# Minibinder variants against RaiA

The target is the ribosome-associated translation inhibitor RaiA from Pseudomonadota.

Target sequence: MQRPIQITFKDIPHSDAVETHIREKAAKLETFYPNIIGCHVTVELPHKHHHQGKQHNVRIDIKVPGSEIVVNRDKHEDIYVALRDAFDAAKRQVEEYGRKQRGDEASREKPATGGREPTED

Starting minibinder, 63 residues: SLMLERIAKRRFDYYMDKYAGSSEFIDQLFDLYIDFIDGKISAREFLRLAKIAVDAHEREQAQ

In silico complex, binder last:
């Protein structure tokens, strides 16, 4: 990864264990797709309005050539489960991006408006 | 078994905090914990395996 990983704890106390874990997960993500330019992980615990348990939100922004992949994991009371789910989603989207890049390069062209345009799947 | 699952989660949090300075080791603990969360091992198995890993890590630290 050409840029340092950025980690933000928003409205939640910093945790060395969580930070170290995020760095390990991000490093593994880079092994699957070495062309990642940058990665920013945001962990937050929104203020409670109804006296319920903790609900963590994890957002991962991944900068890749020509695009940005954004993962926003649904809230979970266990921060480590939320992190696992967010990075699993990020891995799937990075793999999908890589497949699309290879397909786009294989059929690279600049037509006018063509009826052969791919679907948005 | 609900009680044992709560004990496993508390023990995991304790170990993660205690060994936060050992990035490779906390990654090992995390992998065990996820196996427990995913149902691949029971809470009892997680507690046993985590203790074995902690004891081994502490022996390495004592050298």
């Amino acid at each position: 990864m050409q840029r340092p990983i950025q980690i933000t704890f928003k409205d939640i106390p910093h945790s060395d264990a969580v930070e170290t874990h995020i760095r390990e997960k991000a490093a593994k993500l880079e092994t699957f797709y070495p062309n990642i330019i940058g990665c920013h992980v945001t962990v937050e615990l929104p203020h409670k309005h109804h006296h319920q348990g903790k609900q963590h939100n994890v957002r991962i922004d991944i900068k890749v050539p020509g695009s940005e992949i954004v993962v926003n994991r649904d809230k979970h009371e266990d921060i480590y489960v939320a992190l696992r789910d967010a990075f699993d989603a990020a891995k799937r989207q990075v793999e999908e991006y890589g497949r699309k890049q290879r397909g786009d390069e294989a059929s690279r062209e600049k037509p006018a408006t063509g009826g052969r345009e791919p679907t948005e799947d | 078994s609900l009680m044992l699952e709560r004990i496993a989660k508390r023990r995991f949090d304790y170990y993660m905090d205690k060994y936060a300075g050992s990035s490779e080791f906390i990654d090992q603990l995390f992998d065990l914990y996820i196996d427990f969360i995913d149902g691949k091992i029971s809470a009892r198995e997680f507690l046993r395996l985590a203790k074995i890993a902690v004891d081994a890590h502490e022996r390495e630290q004592a050298q």

Nothing here was measured: all structures and outcomes are computational predictions.

## Ser23Gly

Ser23Gly is predicted to destabilize the complex with RaiA. In the starting design, Ser23 sits in the binder's helix 2 and forms a hydrogen bond with target Glu24. With glycine there, the binder cannot be placed reliably. Glycine has no side chain and is a poor helix former, which may matter in this sequence. The starting design remains the incumbent, the best design so far.

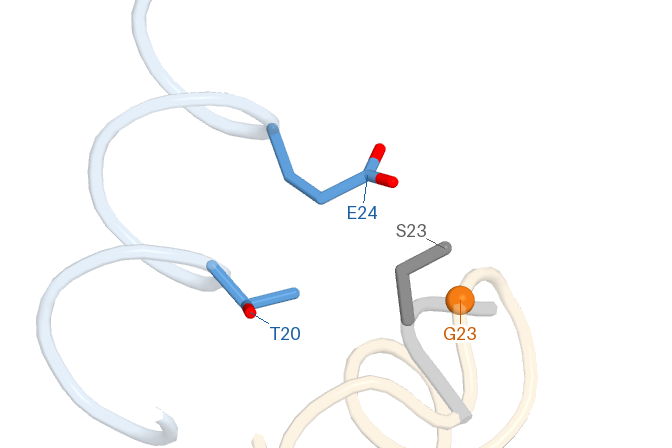
Ser23Gly laid onto the incumbent's pose near target Thr20 and Glu24, with the old side chain in gray, the new residue in orange and target residues in blue. In every panel, a dashed line is a polar contact in that particular model; the text goes by what most predictions agree on, which may be fewer bonds.

## Asp27Gly/Ile34Glu

Our model suggests that Asp27Gly/Ile34Glu severely hinders recognition of the target. In the incumbent's helix 2, Asp27 makes a salt bridge with target Lys28, and Ile34 rests against target Arg84. The variant has no dependable binding geometry. A glycine within the helix or the loss of a nonpolar contact could be responsible, but the effects cannot be separated. Neither edit is kept.

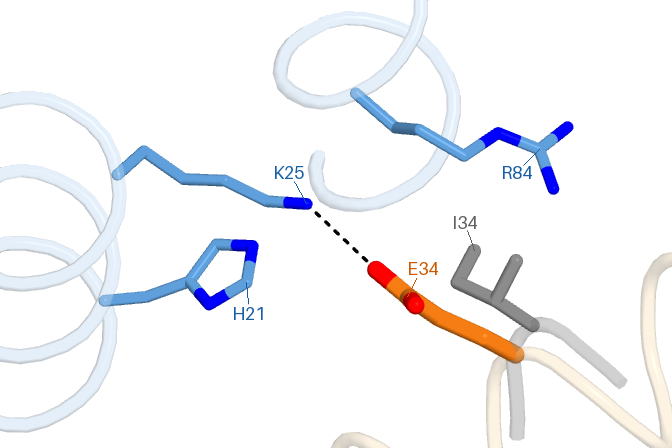
The Ile34Glu edit, with target His21, Lys25 and Arg84.

## Ser23Leu

Ser23Leu is computed to be unfavorable for binding. Leucine cannot make the serine's hydrogen bond to target Glu24, and the binder's placement becomes uncertain. One plausible reading is that a large, branched side chain is hard to fit this close to the target helix. The incumbent stands.

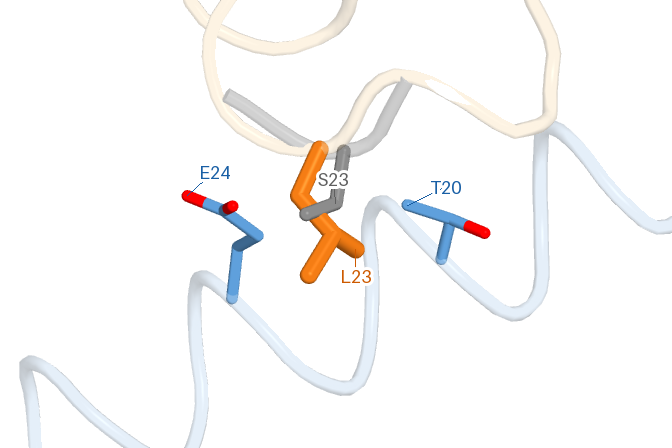
Ser23Leu beside target Thr20 and Glu24.

## Tyr33Lys

Carrying Tyr33Lys, the binder is predicted to bind far worse than the incumbent. Tyr33, in helix 2, lies against target Asp78 and hydrogen bonds to it. Lysine might seem a natural partner for an aspartate, yet no well-defined complex emerges. The rigid ring probably supplies a contact surface and a positioned hydroxyl that a flexible charged chain cannot replace. Tyr33 stays.

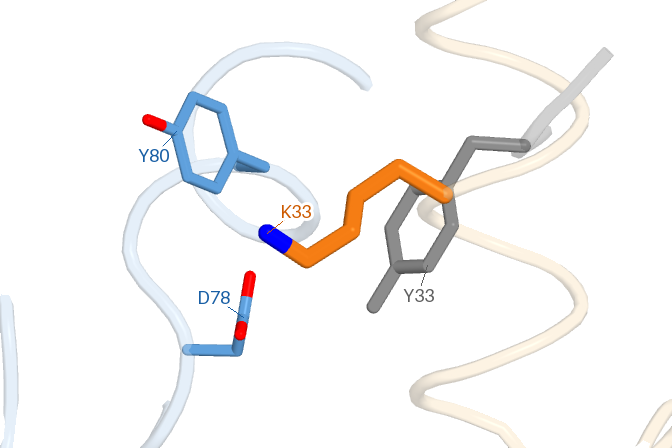
Tyr33Lys with target Asp78 and Tyr80.

## Met16Glu

If Met16Glu is applied to the binder, binding is expected to fall sharply. Met16 reaches from helix 1 to the side chain of target Tyr80, whereas the variant's contacts are too uncertain to describe. Methionine is pliable and nonpolar, which suits an aromatic neighbor. A glutamate in its place would probably have to shed water with little compensation. The edit is dropped.

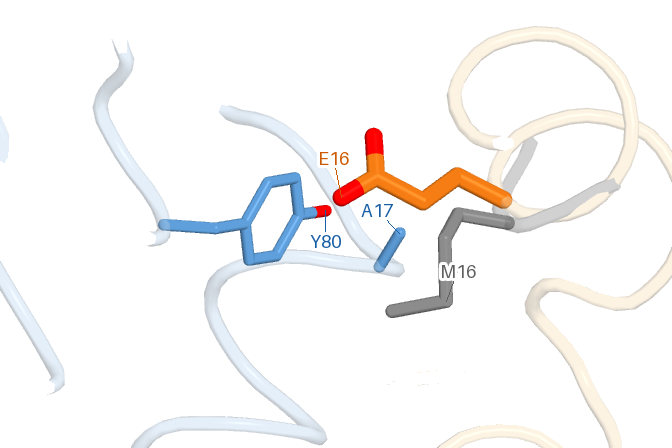
Met16Glu laid onto the incumbent's pose, with target Ala17 and Tyr80.

## Phe12Ala/Ala20Leu

The predicted outcome of Phe12Ala/Ala20Leu is a much less stable complex. Binder Phe12, in helix 1, also touches target Tyr80, while Ala20, in the binder's loop, sits against target Asp16 and Ala17. The variant removes a ring at one site and adds bulk at the other, and it cannot be positioned with confidence. This pair alone does not show which edit does the damage, and both are discarded.

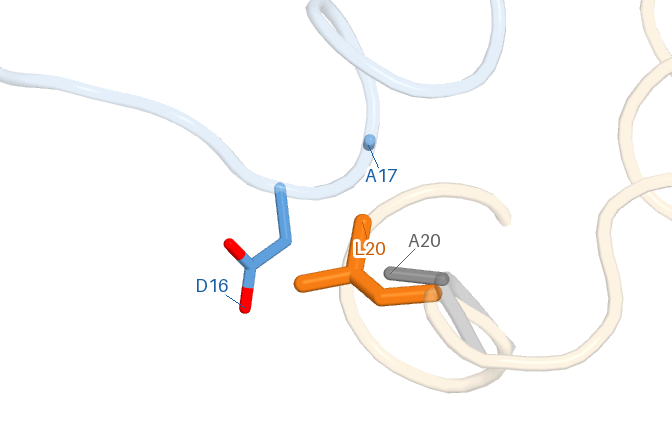
The Ala20Leu edit laid onto the incumbent's pose, with target Asp16 and Ala17.

## Phe12Ala

Our model suggests that Phe12Ala alone greatly hinders recognition of RaiA. The ring that meets target Tyr80 is removed, and again no trustworthy arrangement results. This edit is therefore sufficient for a large loss without Ala20Leu, which points to the aromatic contact as an anchor of the interface. The starting design is still the incumbent.

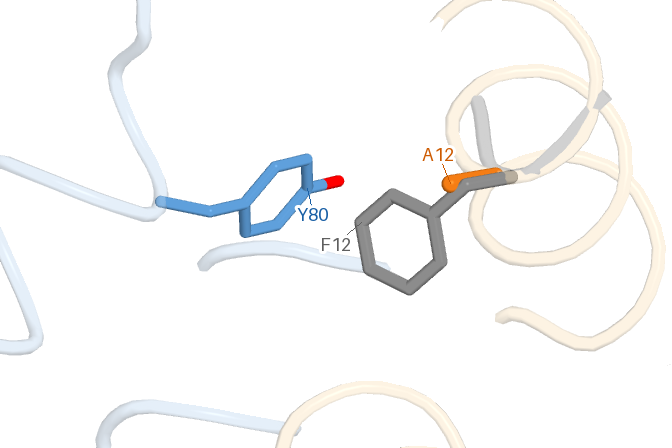
Phe12Ala next to target Tyr80.

## Ser23Ala

Ser23Ala is predicted to be strongly favorable for binding. The serine's hydrogen bond to target Glu24 gives way to a simple packing contact with the same residue, so that bond is evidently dispensable. Alanine favors a helix more than serine or glycine does and needs much less room than leucine, which may explain why it fares best of the four in this background. The variant becomes the incumbent, and Ala23 is carried forward.

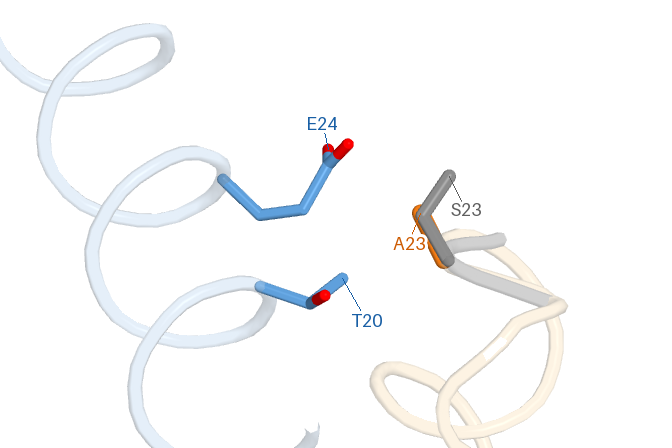
Ser23Ala with target Thr20 and Glu24.

## Asp27Tyr

With Asp27Tyr, the binder is modelled as binding worse than the new incumbent. The salt bridge from Asp27 to target Lys28 is replaced by a tyrosine that spreads across target Glu24, Lys25 and Lys28 and hydrogen bonds to Lys25. Binder Phe30 also reaches target Lys25.

Elsewhere, however, binder Ala23 loses touch with target Glu24, binder Ile26 leaves target Ala17, and the binder's own Glu24 comes close to the like-charged Glu24 of the target. The large ring appears to shift helix 2, at a cost that outweighs its new contacts. The edit is not kept.

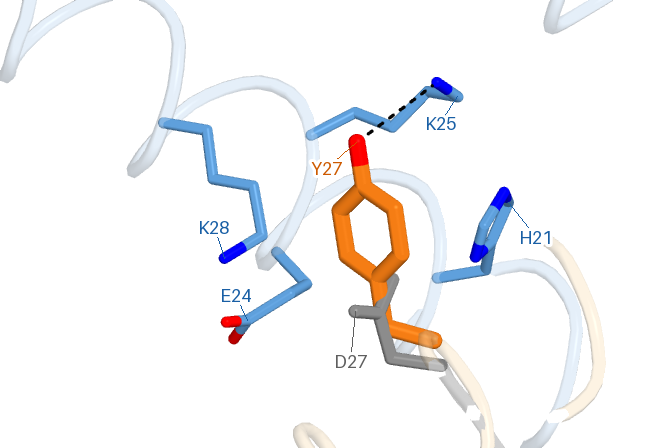
Asp27Tyr among target His21, Glu24, Lys25 and Lys28.

## Asp27Leu/Phe30His

If Asp27Leu/Phe30His is applied, predicted binding drops steeply. Leu27 lies along target Glu24, Lys25 and Lys28 but cannot form the aspartate's salt bridge. His30, in the middle of helix 2, keeps the phenylalanine's contacts with target His21, Tyr80 and Arg84, and adds hydrogen bonds to His21 and the Tyr80 backbone. Those bonds may fail to repay the burial of a more polar ring, although the lost salt bridge could also contribute. The incumbent is unchanged.

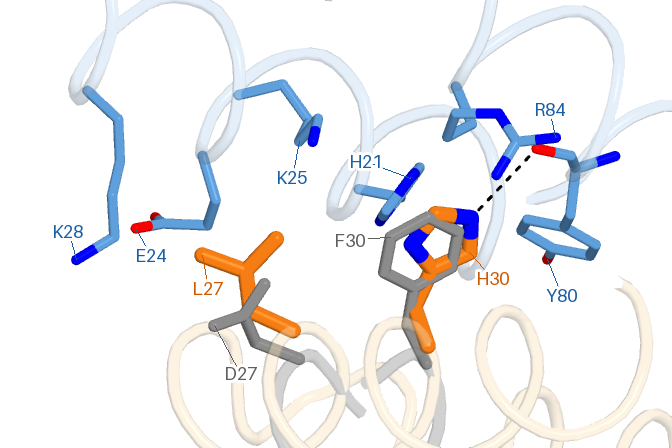
Phe30His and Asp27Leu with target His21, Glu24, Lys25, Lys28, Tyr80 and Arg84.

## Phe12Asp/Asp38Glu

In the prediction, Phe12Asp/Asp38Glu greatly destabilizes the complex. The incumbent has Phe12 against target Tyr80 and Asp38, in helix 2, in a salt bridge with target Arg84. The variant yields no reliable interface. Given the result for Phe12Ala, loss of the ring is a likely cause, while the effect of lengthening the acid at position 38 remains unknown. Both edits are set aside.

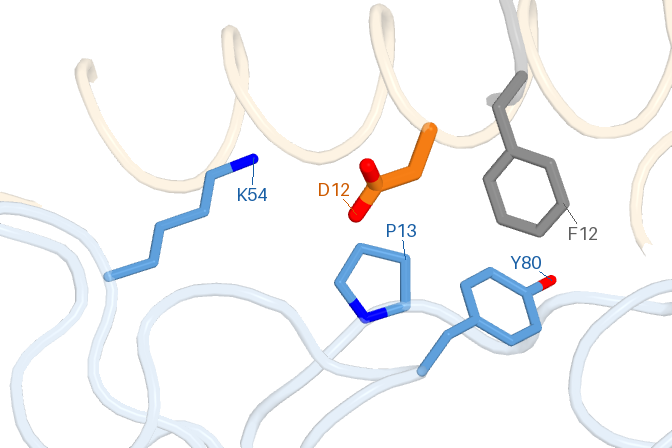
The Phe12Asp edit laid onto the incumbent's pose, with target Pro13, Lys54 and Tyr80.

## Phe30Gln

Our model suggests that Phe30Gln badly impairs recognition of the target. Phe30 spans two target helices, touching His21 on one and Tyr80 and Arg84 on the other. With glutamine, the binding mode is unresolved. This single edit supports the idea, also consistent with the histidine variant, that the site prefers a nonpolar ring. Phe30 is retained.

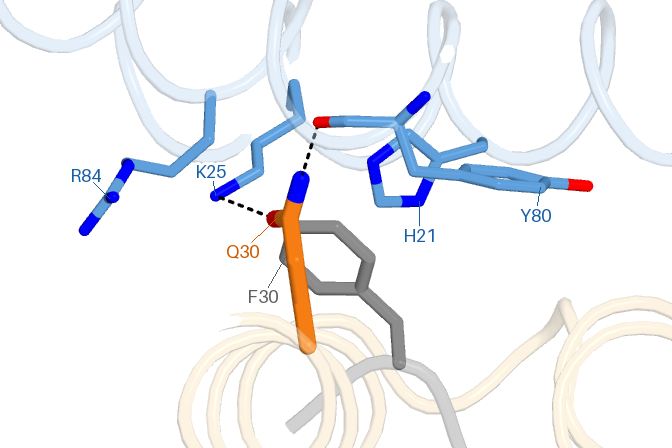
Phe30Gln with target His21, Lys25, Tyr80 and Arg84.

## Ala20Met

Ala20Met is computed to be highly unfavorable for binding. In the incumbent, this loop alanine touches target Asp16 and Ala17, and its backbone hydrogen bonds to target Thr20. Methionine keeps the first two contacts but loses the hydrogen bond. Binder Met16 gains a contact with target His21, binder Ile26 parts from target Ala17, and binder Asp27 presses against the like-charged target Glu24. The longer side chain seems to change how the binder seats, though these modest shifts do not fully explain so large a loss. Ala20 stays.

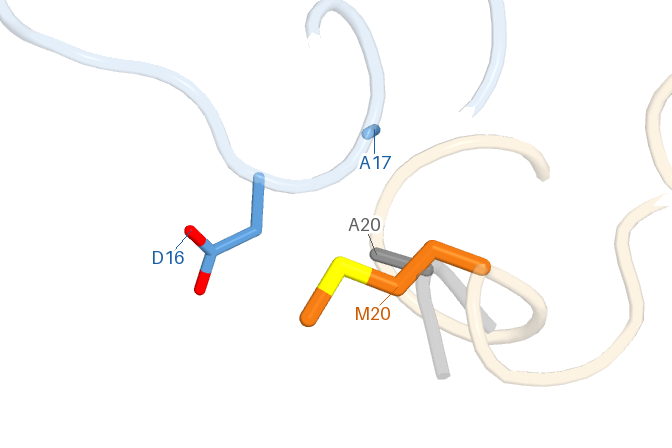
Ala20Met beside target Asp16 and Ala17.

## Ile7Lys/Asp13Phe

Carrying Ile7Lys/Asp13Phe, both in helix 1, the binder is predicted to bind better than the incumbent. Position 7 makes no consistent contact with RaiA as either isoleucine or lysine. Asp13 only grazes target Tyr80, whereas Phe13 covers target Asp78, Ile79 and Tyr80. In helix 2, Ile26 picks up target His21 and Asp27 meets target Glu24.

The added ring, together with removal of an acid near target Asp78, is the more obvious explanation, but neither edit is tested alone. Both are carried forward in the new incumbent.

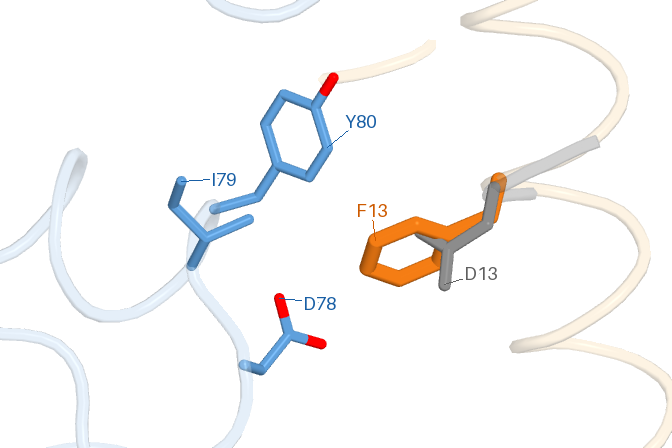
The Asp13Phe edit, with target Asp78, Ile79 and Tyr80.

## Ile26Ser

If Ile26Ser is applied, binding is expected to stay roughly flat. Ile26, in helix 2, contacts target Ala17, Thr20 and His21, while serine only brushes Thr20. The contacts do not explain this tolerance, and they show that a residue can touch several neighbors without being essential. The incumbent keeps Ile26.

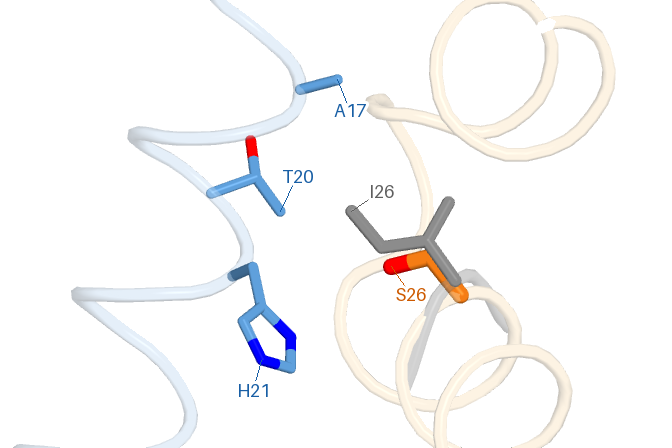
Ile26Ser with target Ala17, Thr20 and His21.

## Asp27Glu

The modelled outcome of Asp27Glu is a more stable complex. Asp27 has a salt bridge with target Lys28 but also sits against the negative charge of target Glu24. Glutamate, longer by one methylene, gives up that bridge and instead touches and hydrogen bonds to target His21. It still contacts target Glu24, without the close approach of like charges.

The extra reach probably puts the carboxylate in a better environment. The gain comes despite loss of the backbone bond from binder Ala20 to target Thr20 and of the contact between binder Ile26 and target His21. This variant becomes the incumbent.

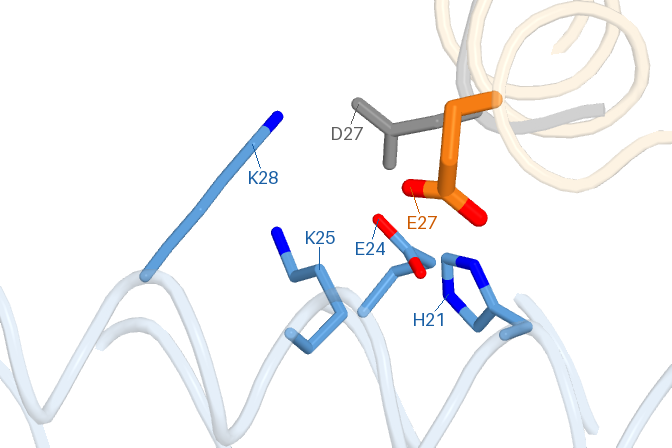
Asp27Glu among target His21, Glu24, Lys25 and Lys28.

## Ile26Val

Our model suggests that Ile26Val has little effect on recognition of the target. Isoleucine touches target Ala17 and Thr20, and the shorter valine touches Thr20 and His21. Binder Ala20 regains its backbone bond to target Thr20, while binder Glu27 loses its packing against target His21. As with serine, position 26 appears permissive. The incumbent stands.

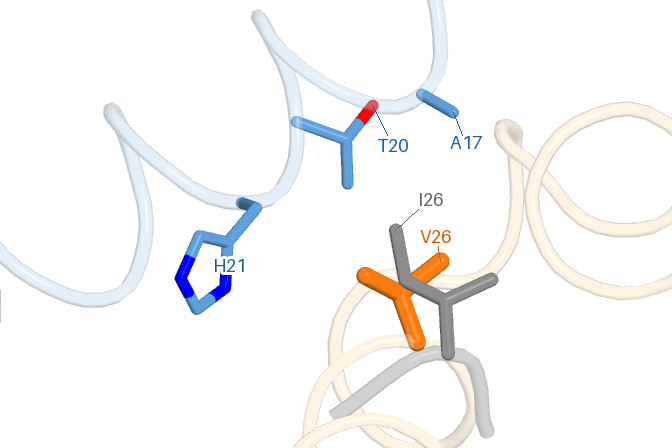
Ile26Val with target Ala17, Thr20 and His21.

## Phe13Arg

Phe13Arg is predicted to be about neutral for binding. In place of the ring's contacts with target Asp78, Ile79 and Tyr80, arginine forms a salt bridge with Asp78 and leans on Tyr80. Binder Ile26 also loses contact with target Ala17. Charge pairing may make up for the lost nonpolar surface, so two quite different side chains serve similarly here. Phe13 is retained.

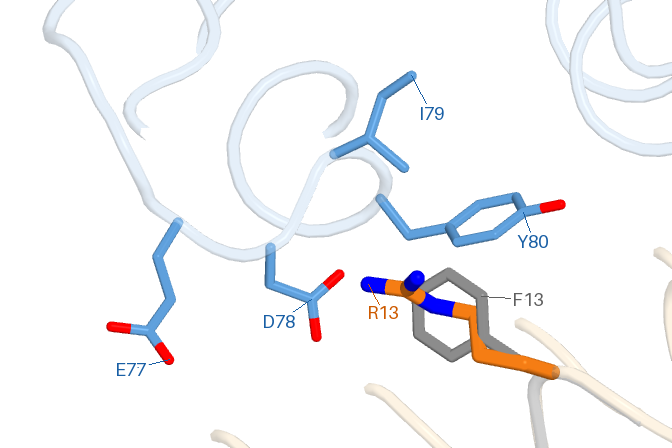
Phe13Arg with target Glu77, Asp78, Ile79 and Tyr80.

## Ala23Gly

With Ala23Gly, the binder is expected to bind much like the incumbent. Alanine rests on target Glu24, while glycine makes only glancing contact with target Thr20 and Glu24. Binder Ala20 recovers its backbone bond to target Thr20, and binder Ile26 trades target Ala17 for His21. Glycine's predicted cost in the starting design does not recur, perhaps because the edits made since then support the interface elsewhere. Ala23 stays.

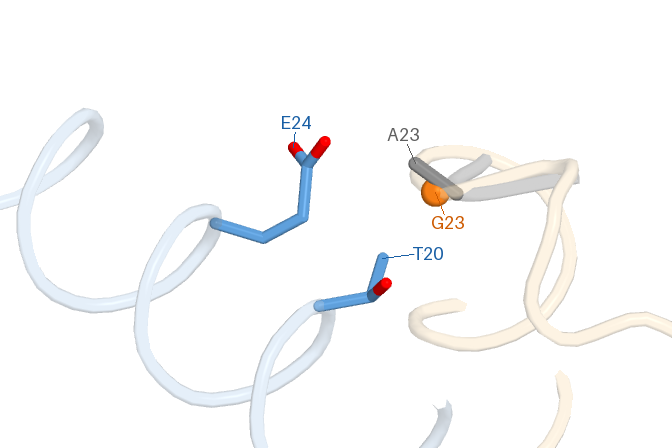
Ala23Gly beside target Thr20 and Glu24.

## Ile7Lys/Asp13Phe/Ser23Ala/Asp27Glu

The best design overall is the incumbent established by Asp27Glu, which carries Ile7Lys/Asp13Phe/Ser23Ala/Asp27Glu. It is predicted to bind far better than the starting design, and its interface is modelled with confidence.

Final sequence: SLMLERKAKRRFFYYMDKYAGSAEFIEQLFDLYIDFIDGKISAREFLRLAKIAVDAHEREQAQ

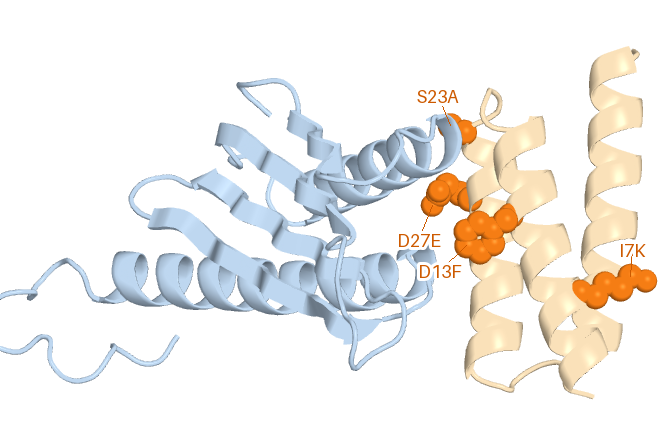
The whole final complex, with RaiA in pale blue, the binder in pale orange and the side chains that differ from the start as orange spheres.

## What RaiA wants from a binder

The predictions favor a nonpolar, largely aromatic cluster around target Tyr80, built from binder Phe12, Met16 and Phe30, with binder Tyr33 holding the nearby target Asp78. Every variant that replaces one of these four fares much worse. Binder position 13 can extend this patch with either a phenylalanine or an arginine that pairs with target Asp78. Further along helix 2, Ile34 and Asp38 engage target Arg84 and Ile37 meets target Val81, although no variant isolates their contributions.

Along the target helix that bears Ala17, His21 and Glu24, the predictions favor alanine at binder positions 20 and 23 and a glutamate at 27 that can reach target His21. Position 26 accepts isoleucine, valine or serine, while glycine at 23 is tolerated only in the improved background.

The predictions argue against small, polar or charged replacements at binder positions 12, 16 and 30, against exchanging Tyr33 for lysine, and against bulky side chains at 20, 23 and 27, even where these add contacts.